# Reading an antibody interface on an HTH hxlR-type domain-containing protein

The target is a bacterial HTH hxlR-type domain-containing protein.

Target sequence: MEKKSLPKCPIEATLRMTGCKWKILIIRDLLTGTKRFGELKKSVSGITQKVLTSKLRELEEDGLIERKVYPQIPPKVEYTLTDVGYSLRPVIDCLKEWGRDYKKYTKLLERMKG

Starting antibody Fv, heavy and light variable domains: VH: EVQLVQSGPELKKPGASVKVSCKASGYTFTKHVINWVRQAPGQGLEWMGWILTSTGEPTYADDFKGRFVFSLDTSVSTAYLQISSLKAEDTAVYYCERPGFDYNWGQGTLVTVSS VL: DIQVTQSPSSLSASVGDRVTITCITSTDEDYVVNWYQQKPGKVPKLLISGTSNLQPGVPSRFSGSGSGTDFTLTISSLQPEDVATYYCLQVGYLPYTFGQGTKVEIK

Predicted starting complex, target first:
């Protein structure tokens, strides 16, 4: 299927590329280095093998990751971020920062209730 | 086989400029970022920043915002580090590095700044 | 500013000893560290990515662990070829930040 053009709104374009919880978590983990499938399945808590396979394929099709197969027995398959994938670093950092601050806020709300 | 081959050593006077090159081969240059790392003699490693090879957009660590400029020539698969207004404390080995898969490093370029 | 403090700055140990190197970040921001080895006169080599993922071809005596602000590189049984300087690099946030390094020597 031909990939749709990106929306005019930059925020919407970002969400199109990363708008799945699983995709953003996979990118987060690949920002720390090249990984095999099993390593990603372990680090992305709660993801199923079926979903991980599907999202890795989508990320590869979108040019955010690269897949490398090593011809050995058994075959080794690695995934790494492309340049475009790495360009999401600032976006991931902002998400982490906001989420961390929100956690502090929820702890404050809990104390105020008590 | 991925290789990063850097330009040779440089001897410069304070106030001069230098341009270090890092020529990549064995992969699609515009698919992978290039990191720059400095190591002053007898000192540790310093992450200087990276450049996005698809767009040429650089990111600098705080200490390297100013006199240090990353650039590219994608037609020859080459990344550059330019240092202007050289100071004695800029004396160091400068490395380029491609993260991902093999995490390949250039051999380093010694820049010596002395009067 | 993110600061990364590595300890000890140097150590000397016997072949077969367990060696532990610590990397401490200045804040608890769920950082992730990579570990590098640099042998004298050589370029740095990645040993461990993502705090604990051993790179291909790296001996299994090397391991990494940690969370929060405290991260460790462990060499379970020091070998002569492990004489090097070891660096941690935080890769959780930009800008990336190296620790100061730990020089490991044989007694």
């Amino acid at each position: 299927m031909e990939k749709k053009s990106l929306p005019k709104c930059p925020i919407e374009a970002t969400l199109r590329m990363t708008g799945c919880k699983w995709k953003i978590l996979i990118i987060r983990d690949l920002l720390t280095g090249t990984k095999r499938f099993g390593e990603l399945k372990k680090s992305v808590s709660g993801i199923t093998q079926k979903v991980l396979t599907s999202k890795l394929r989508e990320l590869e099709e979108d040019g955010l990751i690269e897949r490398k197969v090593y011809p050995q027995i058994p075959p080794k398959v690695e995934y790494t971020l492309t340049d475009v994938g790495y360009s999401l670093r600032p976006v991931i950092d902002c998400l982490k920062e906001w989420g961390r601050d929100y956690k502090k806020y929820t702890k404050l709300l809990e104390r105020m209730k008590g | 086989e991925v290789q990063l081959v850097q330009s040779g050593p440089e001897l410069k006077k304070p106030g001069a400029s230098v341009k270090v090159s890092c020529k990549a081969s064995g992969y699609t240059f515009t698919k992978h970022v290039i990191n720059w790392v400095r190591q002053a003699p007898g000192q540790g490693l310093e992450w200087m920043g990276w450049i996005l090879t698809s767009t040429g957009e650089p990111t600098y660590a705080d200490d390297f915002k100013g006199r240090f400029v990353f650039s590219l020539d994608t037609s020859v698969s080459t990344a550059y580090l330019q240092i202007s207004s050289l100071k004695a404390e800029d004396t160091a080995v400068y490395y380029c590095e491609r993260p991902g898969f093999d995490y390949n490093w250039g051999q380093g370029t010694l820049v010596t700044v002395s009067s | 500013d993110i600061q990364v403090t590595q300890s000890p700055s140097s150590l000397s140990a016997s072949v077969g000893d367990r060696v532990t190197i610590t990397c401490i970040t200045s804040t608890d921001e769920d950082y992730v560290v990579n570990w590098y080895q640099q042998k004298p006169g050589k370029v740095p080599k990645l040993l461990i990515s993502g705090t604990s993922n051993l790179q291909p071809g790296v001996p299994s005596r090397f391991s990494g662990s940690g969370s929060g602000t405290d991260f460790t590189l462990t060499i379970s049984s020091l070998q002569p070829e492990d004489v090097a300087t070891y660096y941690c690099l935080q890769v959780g946030y930009l800008p990336y930040t190296f620790g100061q390094g730990t020089k490991v020597e044989i007694k």

Every structure and outcome described here is a model's prediction; none has been measured in an experiment. Residues are numbered sequentially along each chain as shown.

## CDR-H2, CDR-H3 and CDR-L1

What happens when three loops change at once, in a mutant carrying heavy-chain W50→V / F101→Y and light-chain E29→W? In the starting design, heavy-chain W50 packs on the target's Y86 and R89. Heavy-chain F101 lies against a broad patch running from T34 through E66, R67, K68, E78 and Y79 to T80. Light-chain E29 forms a salt bridge with R100.

Predicted binding is weaker, so the starting design remains the running best. V50 still reaches Y86 but no longer R89. Y101 shifts to T34, K35, R36 and E78, with side-chain hydrogen bonds to E39 and the backbone of R36. W29 packs on E97 and R100 without the salt bridge. A smaller side chain at 50 and a lost charge pair at 29 may both cost something, but with three edits together none can be blamed alone.

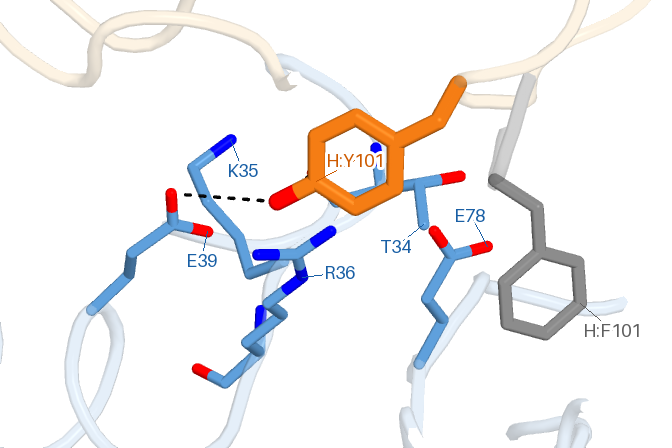
Heavy-chain F101→Y, with the old binder laid onto the new pose: old side chain gray, new one orange, and target residues T34, K35, R36, E39 and E78 blue. Only one of the repeated predictions is pictured each time, with dashes for its possible hydrogen bonds; the discussion ignores those that don't recur across predictions.

## CDR-L3 and CDR-L2 of the light chain

Can a lysine stand in for a leucine beside an arginine? The mutant is light-chain L94→K. L94 packs on the target's R89, and its backbone hydrogen-bonds to D93.

The mutant is inferior by the score, and the running best is unchanged. K94 has only marginal contact with R89 and D93. The likely reason is charge: lysine and R89 are both positive, and the greasy contact that leucine offered is gone.

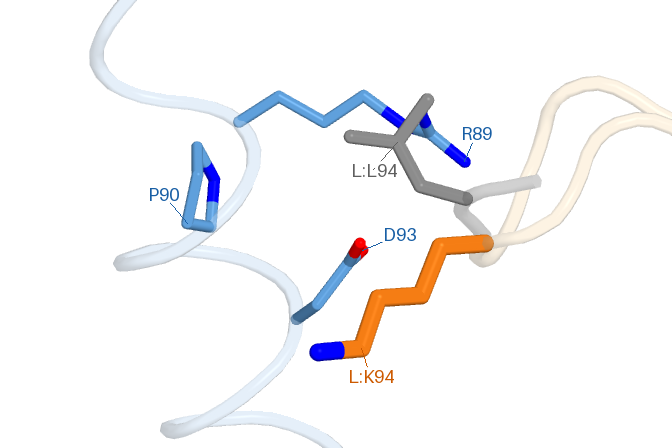
Light-chain L94→K, shown with target residues R89, P90 and D93.

Would a long, positive side chain in CDR-L2 find partners? The mutant is light-chain N53→R. N53 sits near the target's K35 and E39 but has little contact with either.

The predicted effect is neutral, and the edit is not carried forward. Yet the contacts change a good deal: R53 forms salt bridges with E39 and E78, packs on E39, and hydrogen-bonds through its side chain to the backbone of T34. It also comes close to R36, which has the same charge. That repulsion may offset some of the attraction.

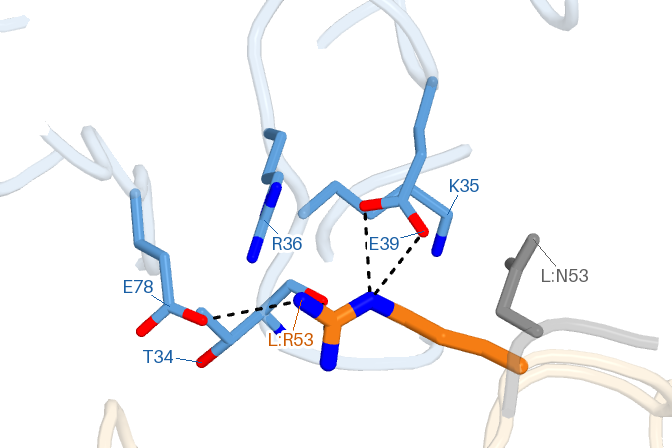
Light-chain N53→R, shown with target residues T34, K35, R36, E39 and E78.

## CDR-H3 and CDR-H2 of the heavy chain

Does lengthening an acidic side chain matter near a lysine? The mutant is heavy-chain D102→E. D102 lies near the target's K68 and Y70, with only slight contact.

By the score the mutant is level with the running best, which stays in place. E102 makes no steady contact with the target, while S54, elsewhere on the heavy chain, now packs on D83. The edit keeps the negative charge and gives up very little contact, which probably explains the small effect.

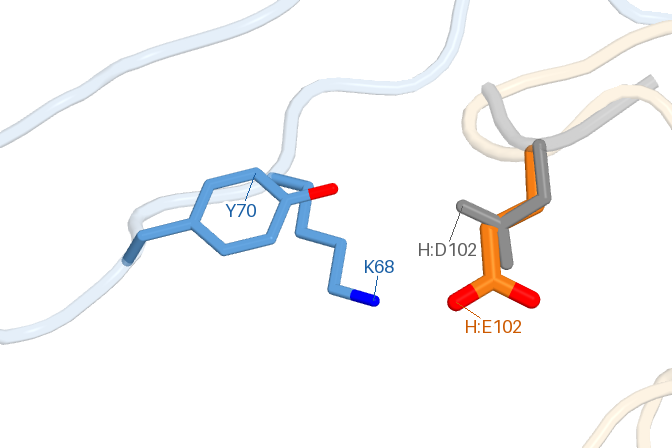
Heavy-chain D102→E, shown with target residues K68 and Y70.

What if the tryptophan in CDR-H2 becomes an acid? The mutant is heavy-chain W50→E, tested alone. W50 packs on the target's Y86 and R89.

Predicted binding is much weaker, a large drop, and the running best keeps its tryptophan. E50 has no steady contact with the target. Other contacts go as well: heavy-chain P99 no longer packs on Y86, and light-chain L94 loses its backbone hydrogen bond to D93. The loss of a large aromatic surface is the probable cause, since glutamate offers nothing comparable to lay against Y86.

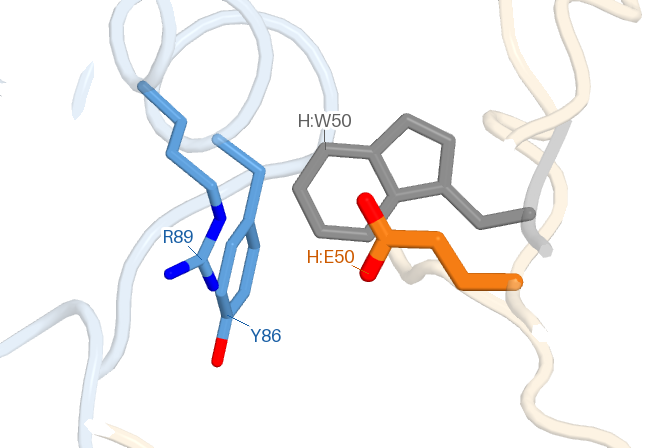
Heavy-chain W50→E, shown with target residues Y86 and R89.

## CDR-L3, then CDR-L3 with CDR-H2

How much depends on the tyrosine at light-chain position 93? The mutant is light-chain Y93→I. Y93 packs on the target's D93 and K96 and hydrogen-bonds to R100.

There is no clear change in predicted binding, and the running best keeps Y93. That is surprising, because I93 makes only faint contact with R89 and D93, and the neighboring L94 loses its backbone hydrogen bond to D93. The contacts alone do not explain why so much can vanish at so little predicted cost.

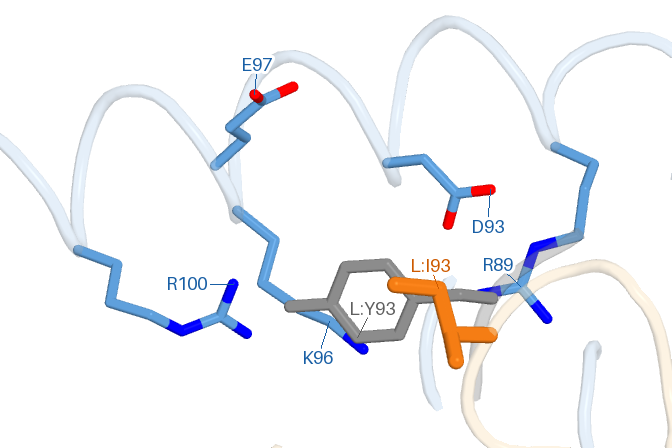
Light-chain Y93→I, shown with target residues R89, D93, K96, E97 and R100.

And at the far end of the same loop, can an arginine replace a tyrosine? The mutant is light-chain Y96→R. Y96 packs on the target's R89.

The predicted effect is negative, and the running best stands. R96 gains a side-chain hydrogen bond to the backbone of L31, and heavy-chain D102 gains a salt bridge with K68. Against this, R96 sits close to R89, heavy-chain W50 loses its packing on R89, P99 loses Y86, and light-chain G92 loses its backbone hydrogen bond to K96. Two positive charges near each other are the plausible problem.

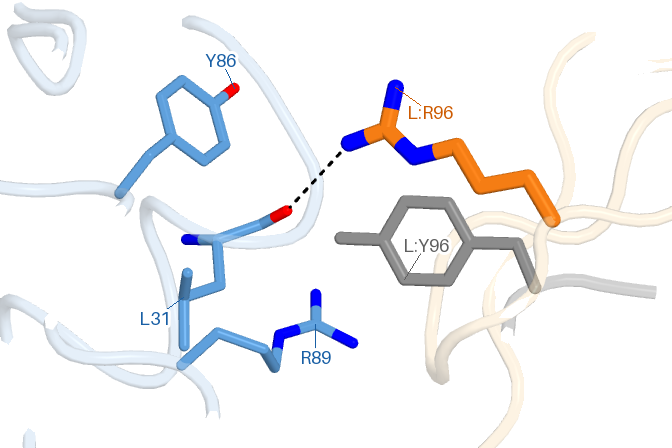
Light-chain Y96→R, shown with target residues L31, Y86 and R89.

What if both chains change their aromatic residues together? The mutant carries heavy-chain W50→Y / S54→G and light-chain Y93→W. W50 packs on the target's Y86 and R89; S54 hydrogen-bonds to D83 through both backbone and side chain; Y93 packs on D93 and K96 and hydrogen-bonds to R100.

Predicted binding is stronger, and all three edits pass into the new running best. Y50 keeps the packing on Y86, G54 keeps its backbone hydrogen bond to D83, and W93 packs on K96 and E97. Heavy-chain L52 now also reaches Y86, and light-chain Y96 hydrogen-bonds to the backbone of L31. There are losses too: P99 leaves Y86, and V91 and G92 give up backbone hydrogen bonds to R89. Positions 50 and 93 both keep an aromatic side chain, which may help, but the gain belongs to the set and not to any one edit.

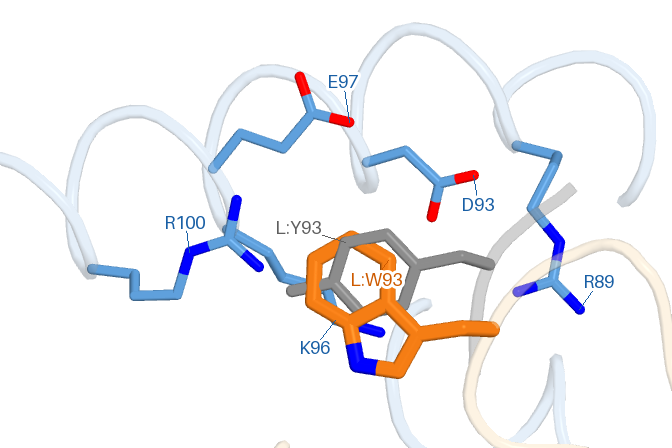
Light-chain Y93→W, shown with target residues R89, D93, K96, E97 and R100.

## CDR-H3 near T80 and CDR-L3 near K96

Is there something for a side chain to do where CDR-H3 has a glycine? The mutant is heavy-chain G100→N. G100 has only slight contact with the target's T34 and T80.

The mutant is superior by the score and becomes the running best. N100 packs on T80, hydrogen-bonds to it, and makes a second side-chain hydrogen bond to the backbone of L81. Since this edit stands alone, the gain is its own. The likely reason is that a small polar side chain supplies hydrogen bonds that glycine, having no side chain, cannot.

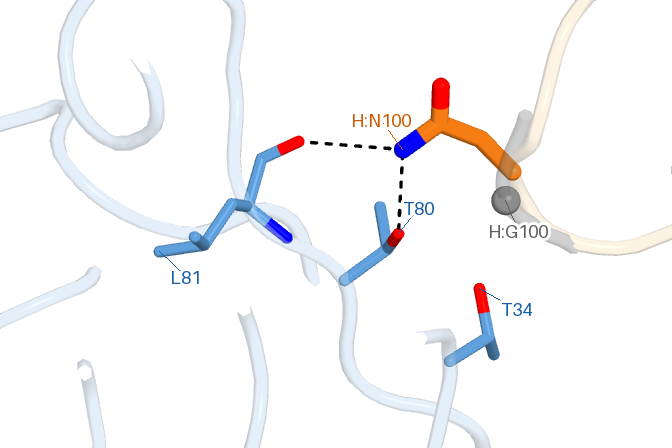
Heavy-chain G100→N, shown with target residues T34, T80 and L81.

Can a second glycine, this one in CDR-L3, be traded for the largest side chain of all? The mutant is light-chain G92→W. G92 touches the target through a backbone hydrogen bond to K96.

The predicted effect is positive, and W92 joins the running best. The backbone hydrogen bond to K96 survives, and the new side chain packs on R28, T32 and K96. Again a single edit accounts for the result. A broad aromatic surface probably suits this spot, where it can lie against the long side chains of R28 and K96.

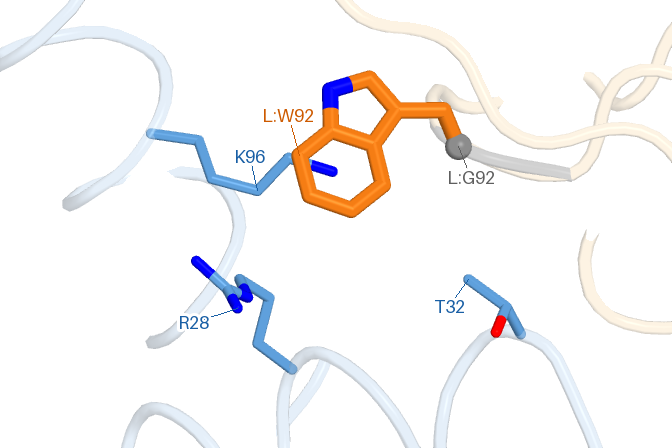
Light-chain G92→W, shown with target residues R28, T32 and K96.

## CDR-H2, the light-chain framework and CDR-L1

How exacting is the greasy contact in CDR-H2? The mutant is heavy-chain L52→V. In the running best, L52 packs on the target's D83, Y86 and S87.

Predicted binding is weaker, and L52 stays. V52 still packs on D83 and S87 but no longer on Y86. The neighboring T53 loses both its backbone and its side-chain hydrogen bonds to D83, while light-chain W92 gains a backbone hydrogen bond to R89. Valine is smaller than leucine, so it probably fills this site less well.

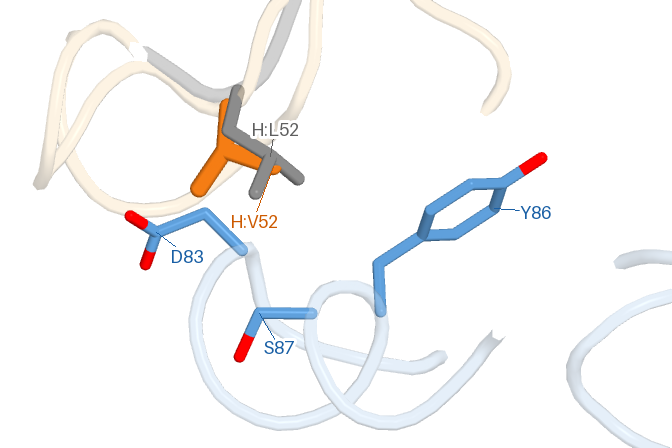
Heavy-chain L52→V, shown with target residues D83, Y86 and S87.

Can a framework residue be recruited to reach the target's acids? The mutant is light-chain S49→R. S49 has only slight contact with T34.

The score hardly distinguishes the mutant from the running best, which keeps its serine. R49 forms a salt bridge with E39 and a side-chain hydrogen bond to the backbone of T34, but it also approaches the like-charged R36. As with arginine at light-chain position 53, attraction and repulsion may roughly cancel.

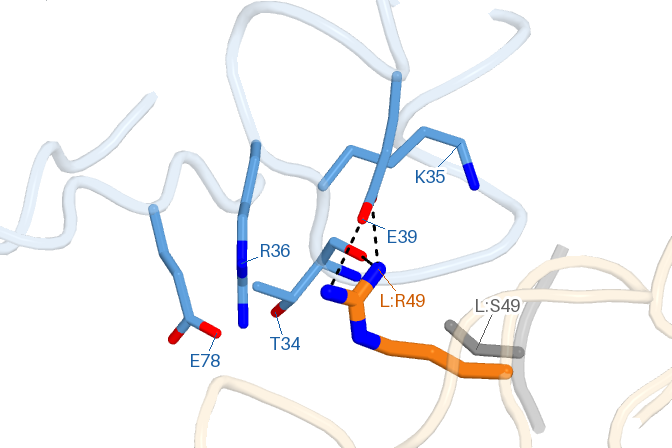
Light-chain S49→R, shown with target residues T34, K35, R36, E39 and E78.

What follows from heavy-chain Y50→S / D102→H with light-chain V32→F? In the running best, Y50 packs on the target's Y86, D102 lies near K68 and Y70 with little contact, and V32 packs on T32.

The mutant is inferior by the score, and none of its edits is kept. S50 has only marginal contact with Y86. H102 gains packing and a hydrogen bond on Y70, and F32 still packs on T32. Elsewhere, heavy-chain Y103 loses its packing on T34 and light-chain W92 its packing on T32, though W92 gains a backbone hydrogen bond to R89. The lost aromatic ring at position 50 is a reasonable suspect, but the three edits cannot be separated.

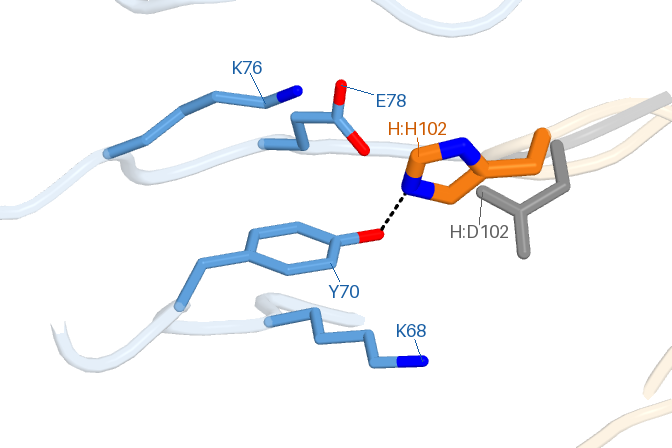
Heavy-chain D102→H, shown with target residues K68, Y70, K76 and E78.

## CDR-L3 near R100 and R89, and CDR-H3 near T80

Can a charge pair replace aromatic packing at light-chain position 93? The mutant is light-chain W93→E. In the running best, W93 packs on the target's D93, K96, E97 and R100.

Predicted binding is about equal, and W93 remains. E93 drops the packing and forms a salt bridge with R100 instead. One kind of contact seems to make up for the other, since glutamate's charge is opposite to that of R100.

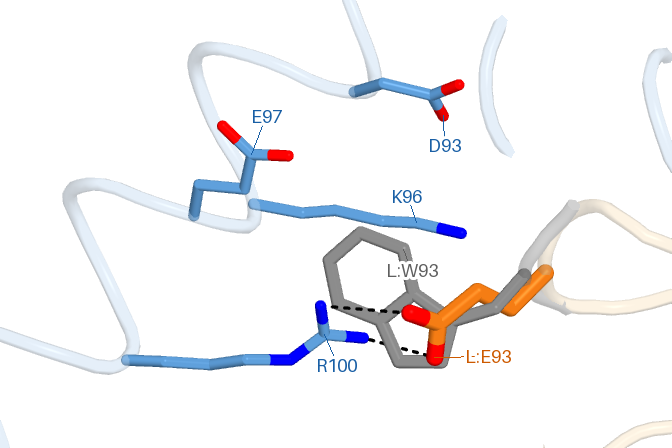
Light-chain W93→E, shown with target residues D93, K96, E97 and R100.

What is the hydroxyl of light-chain Y96 worth? The mutant is light-chain Y96→F, which removes just that group. Y96 packs on R89, and its side chain hydrogen-bonds to Y86, R89 and the backbone of L31.

The predicted effect is negligible, and the running best keeps its tyrosine. F96 loses all three hydrogen bonds but still packs on R89. The aromatic ring, which both residues share, is probably what matters most here.

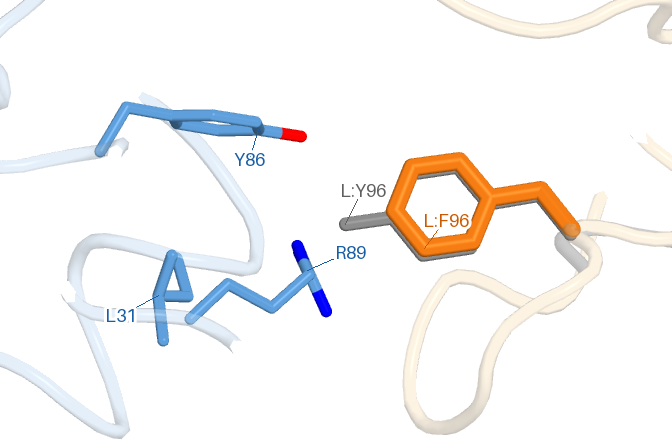
Light-chain Y96→F, shown with target residues L31, Y86 and R89.

What if three packing residues change together, as heavy-chain L52→Y / F101→G and light-chain W92→G? L52 packs on D83, Y86 and S87. F101 packs on T34, E66, K68, E78 and T80, with a backbone hydrogen bond to T34. W92 packs on R28, T32 and K96.

Predicted binding is far weaker, and the running best is untouched. The model does not settle on a reliable placement for this mutant, so its new contacts cannot be read. Two of the edits strip away large aromatic side chains, a likely source of trouble, but the shares of the three remain unknown.

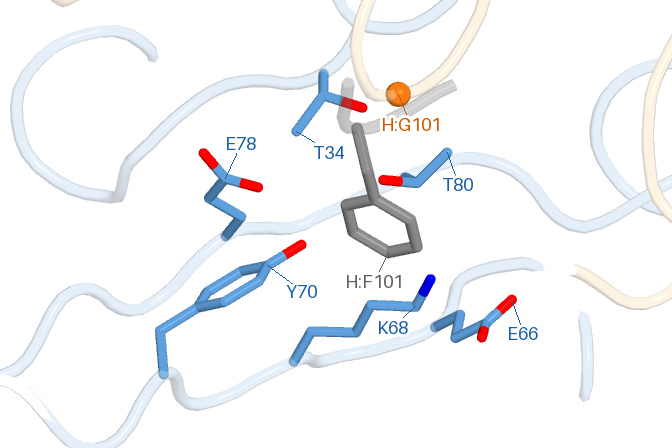
Heavy-chain F101→G, shown with target residues T34, E66, K68, Y70, E78 and T80.

Does the polar side chain at heavy-chain position 100 have to be asparagine? The mutant is heavy-chain N100→H. N100 packs on and hydrogen-bonds to T80, and also hydrogen-bonds to the backbone of L81.

The two are nearly tied by the score, and asparagine stays. H100 keeps all of these contacts and adds packing on Y86, while heavy-chain Y50 loses its own packing there. Histidine can also form hydrogen bonds, which fits the small difference.

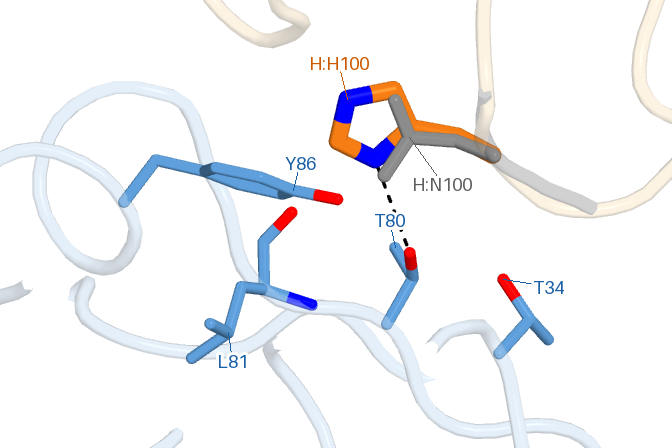
Heavy-chain N100→H, shown with target residues T34, T80, L81 and Y86.

## The finished interface

The overall best is the last running best: the starting design with heavy-chain W50→Y / S54→G / G100→N and light-chain G92→W / Y93→W. Its predicted binding is far stronger than that of the start.

Final design, heavy and light variable domains: VH: EVQLVQSGPELKKPGASVKVSCKASGYTFTKHVINWVRQAPGQGLEWMGYILTGTGEPTYADDFKGRFVFSLDTSVSTAYLQISSLKAEDTAVYYCERPNFDYNWGQGTLVTVSS VL: DIQVTQSPSSLSASVGDRVTITCITSTDEDYVVNWYQQKPGKVPKLLISGTSNLQPGVPSRFSGSGSGTDFTLTISSLQPEDVATYYCLQVWWLPYTFGQGTKVEIK

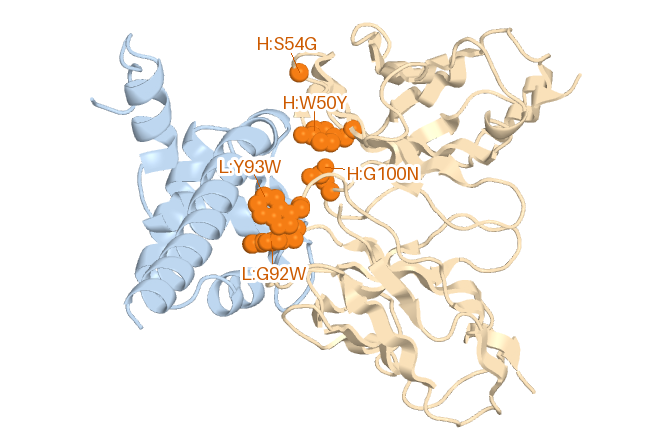
The whole final complex, target pale blue and binder pale orange, with the side chains that differ from the start as orange spheres.

## What this target wants from a binder

On the heavy chain, the predictions favor an aromatic residue at position 50, set against Y86. Glutamate alone is heavily penalized there, and valine and serine appear only in weaker mutants. Tyrosine arrived with other edits, so its edge over tryptophan is unproven. Position 52 favors leucine over the smaller valine. Position 100 favors a polar side chain that can hydrogen-bond to T80 and the backbone of L81; asparagine and histidine serve about equally. F101 covers a wide patch and looks worth keeping, though it was changed only alongside other residues.

On the light chain, position 92 favors a tryptophan against R28, T32 and K96. Position 96 favors an aromatic ring on R89, with or without the hydroxyl, and position 94 favors leucine over lysine. Position 93 is forgiving: isoleucine matched tyrosine, and glutamate matched tryptophan.

What to avoid, by these predictions, is a positive charge next to R89, or the loss of aromatic surface facing Y86. New salt bridges are no guarantee either: arginines that reached E39 from light-chain positions 49 and 53 brought no clear predicted gain, perhaps because R36 is close by.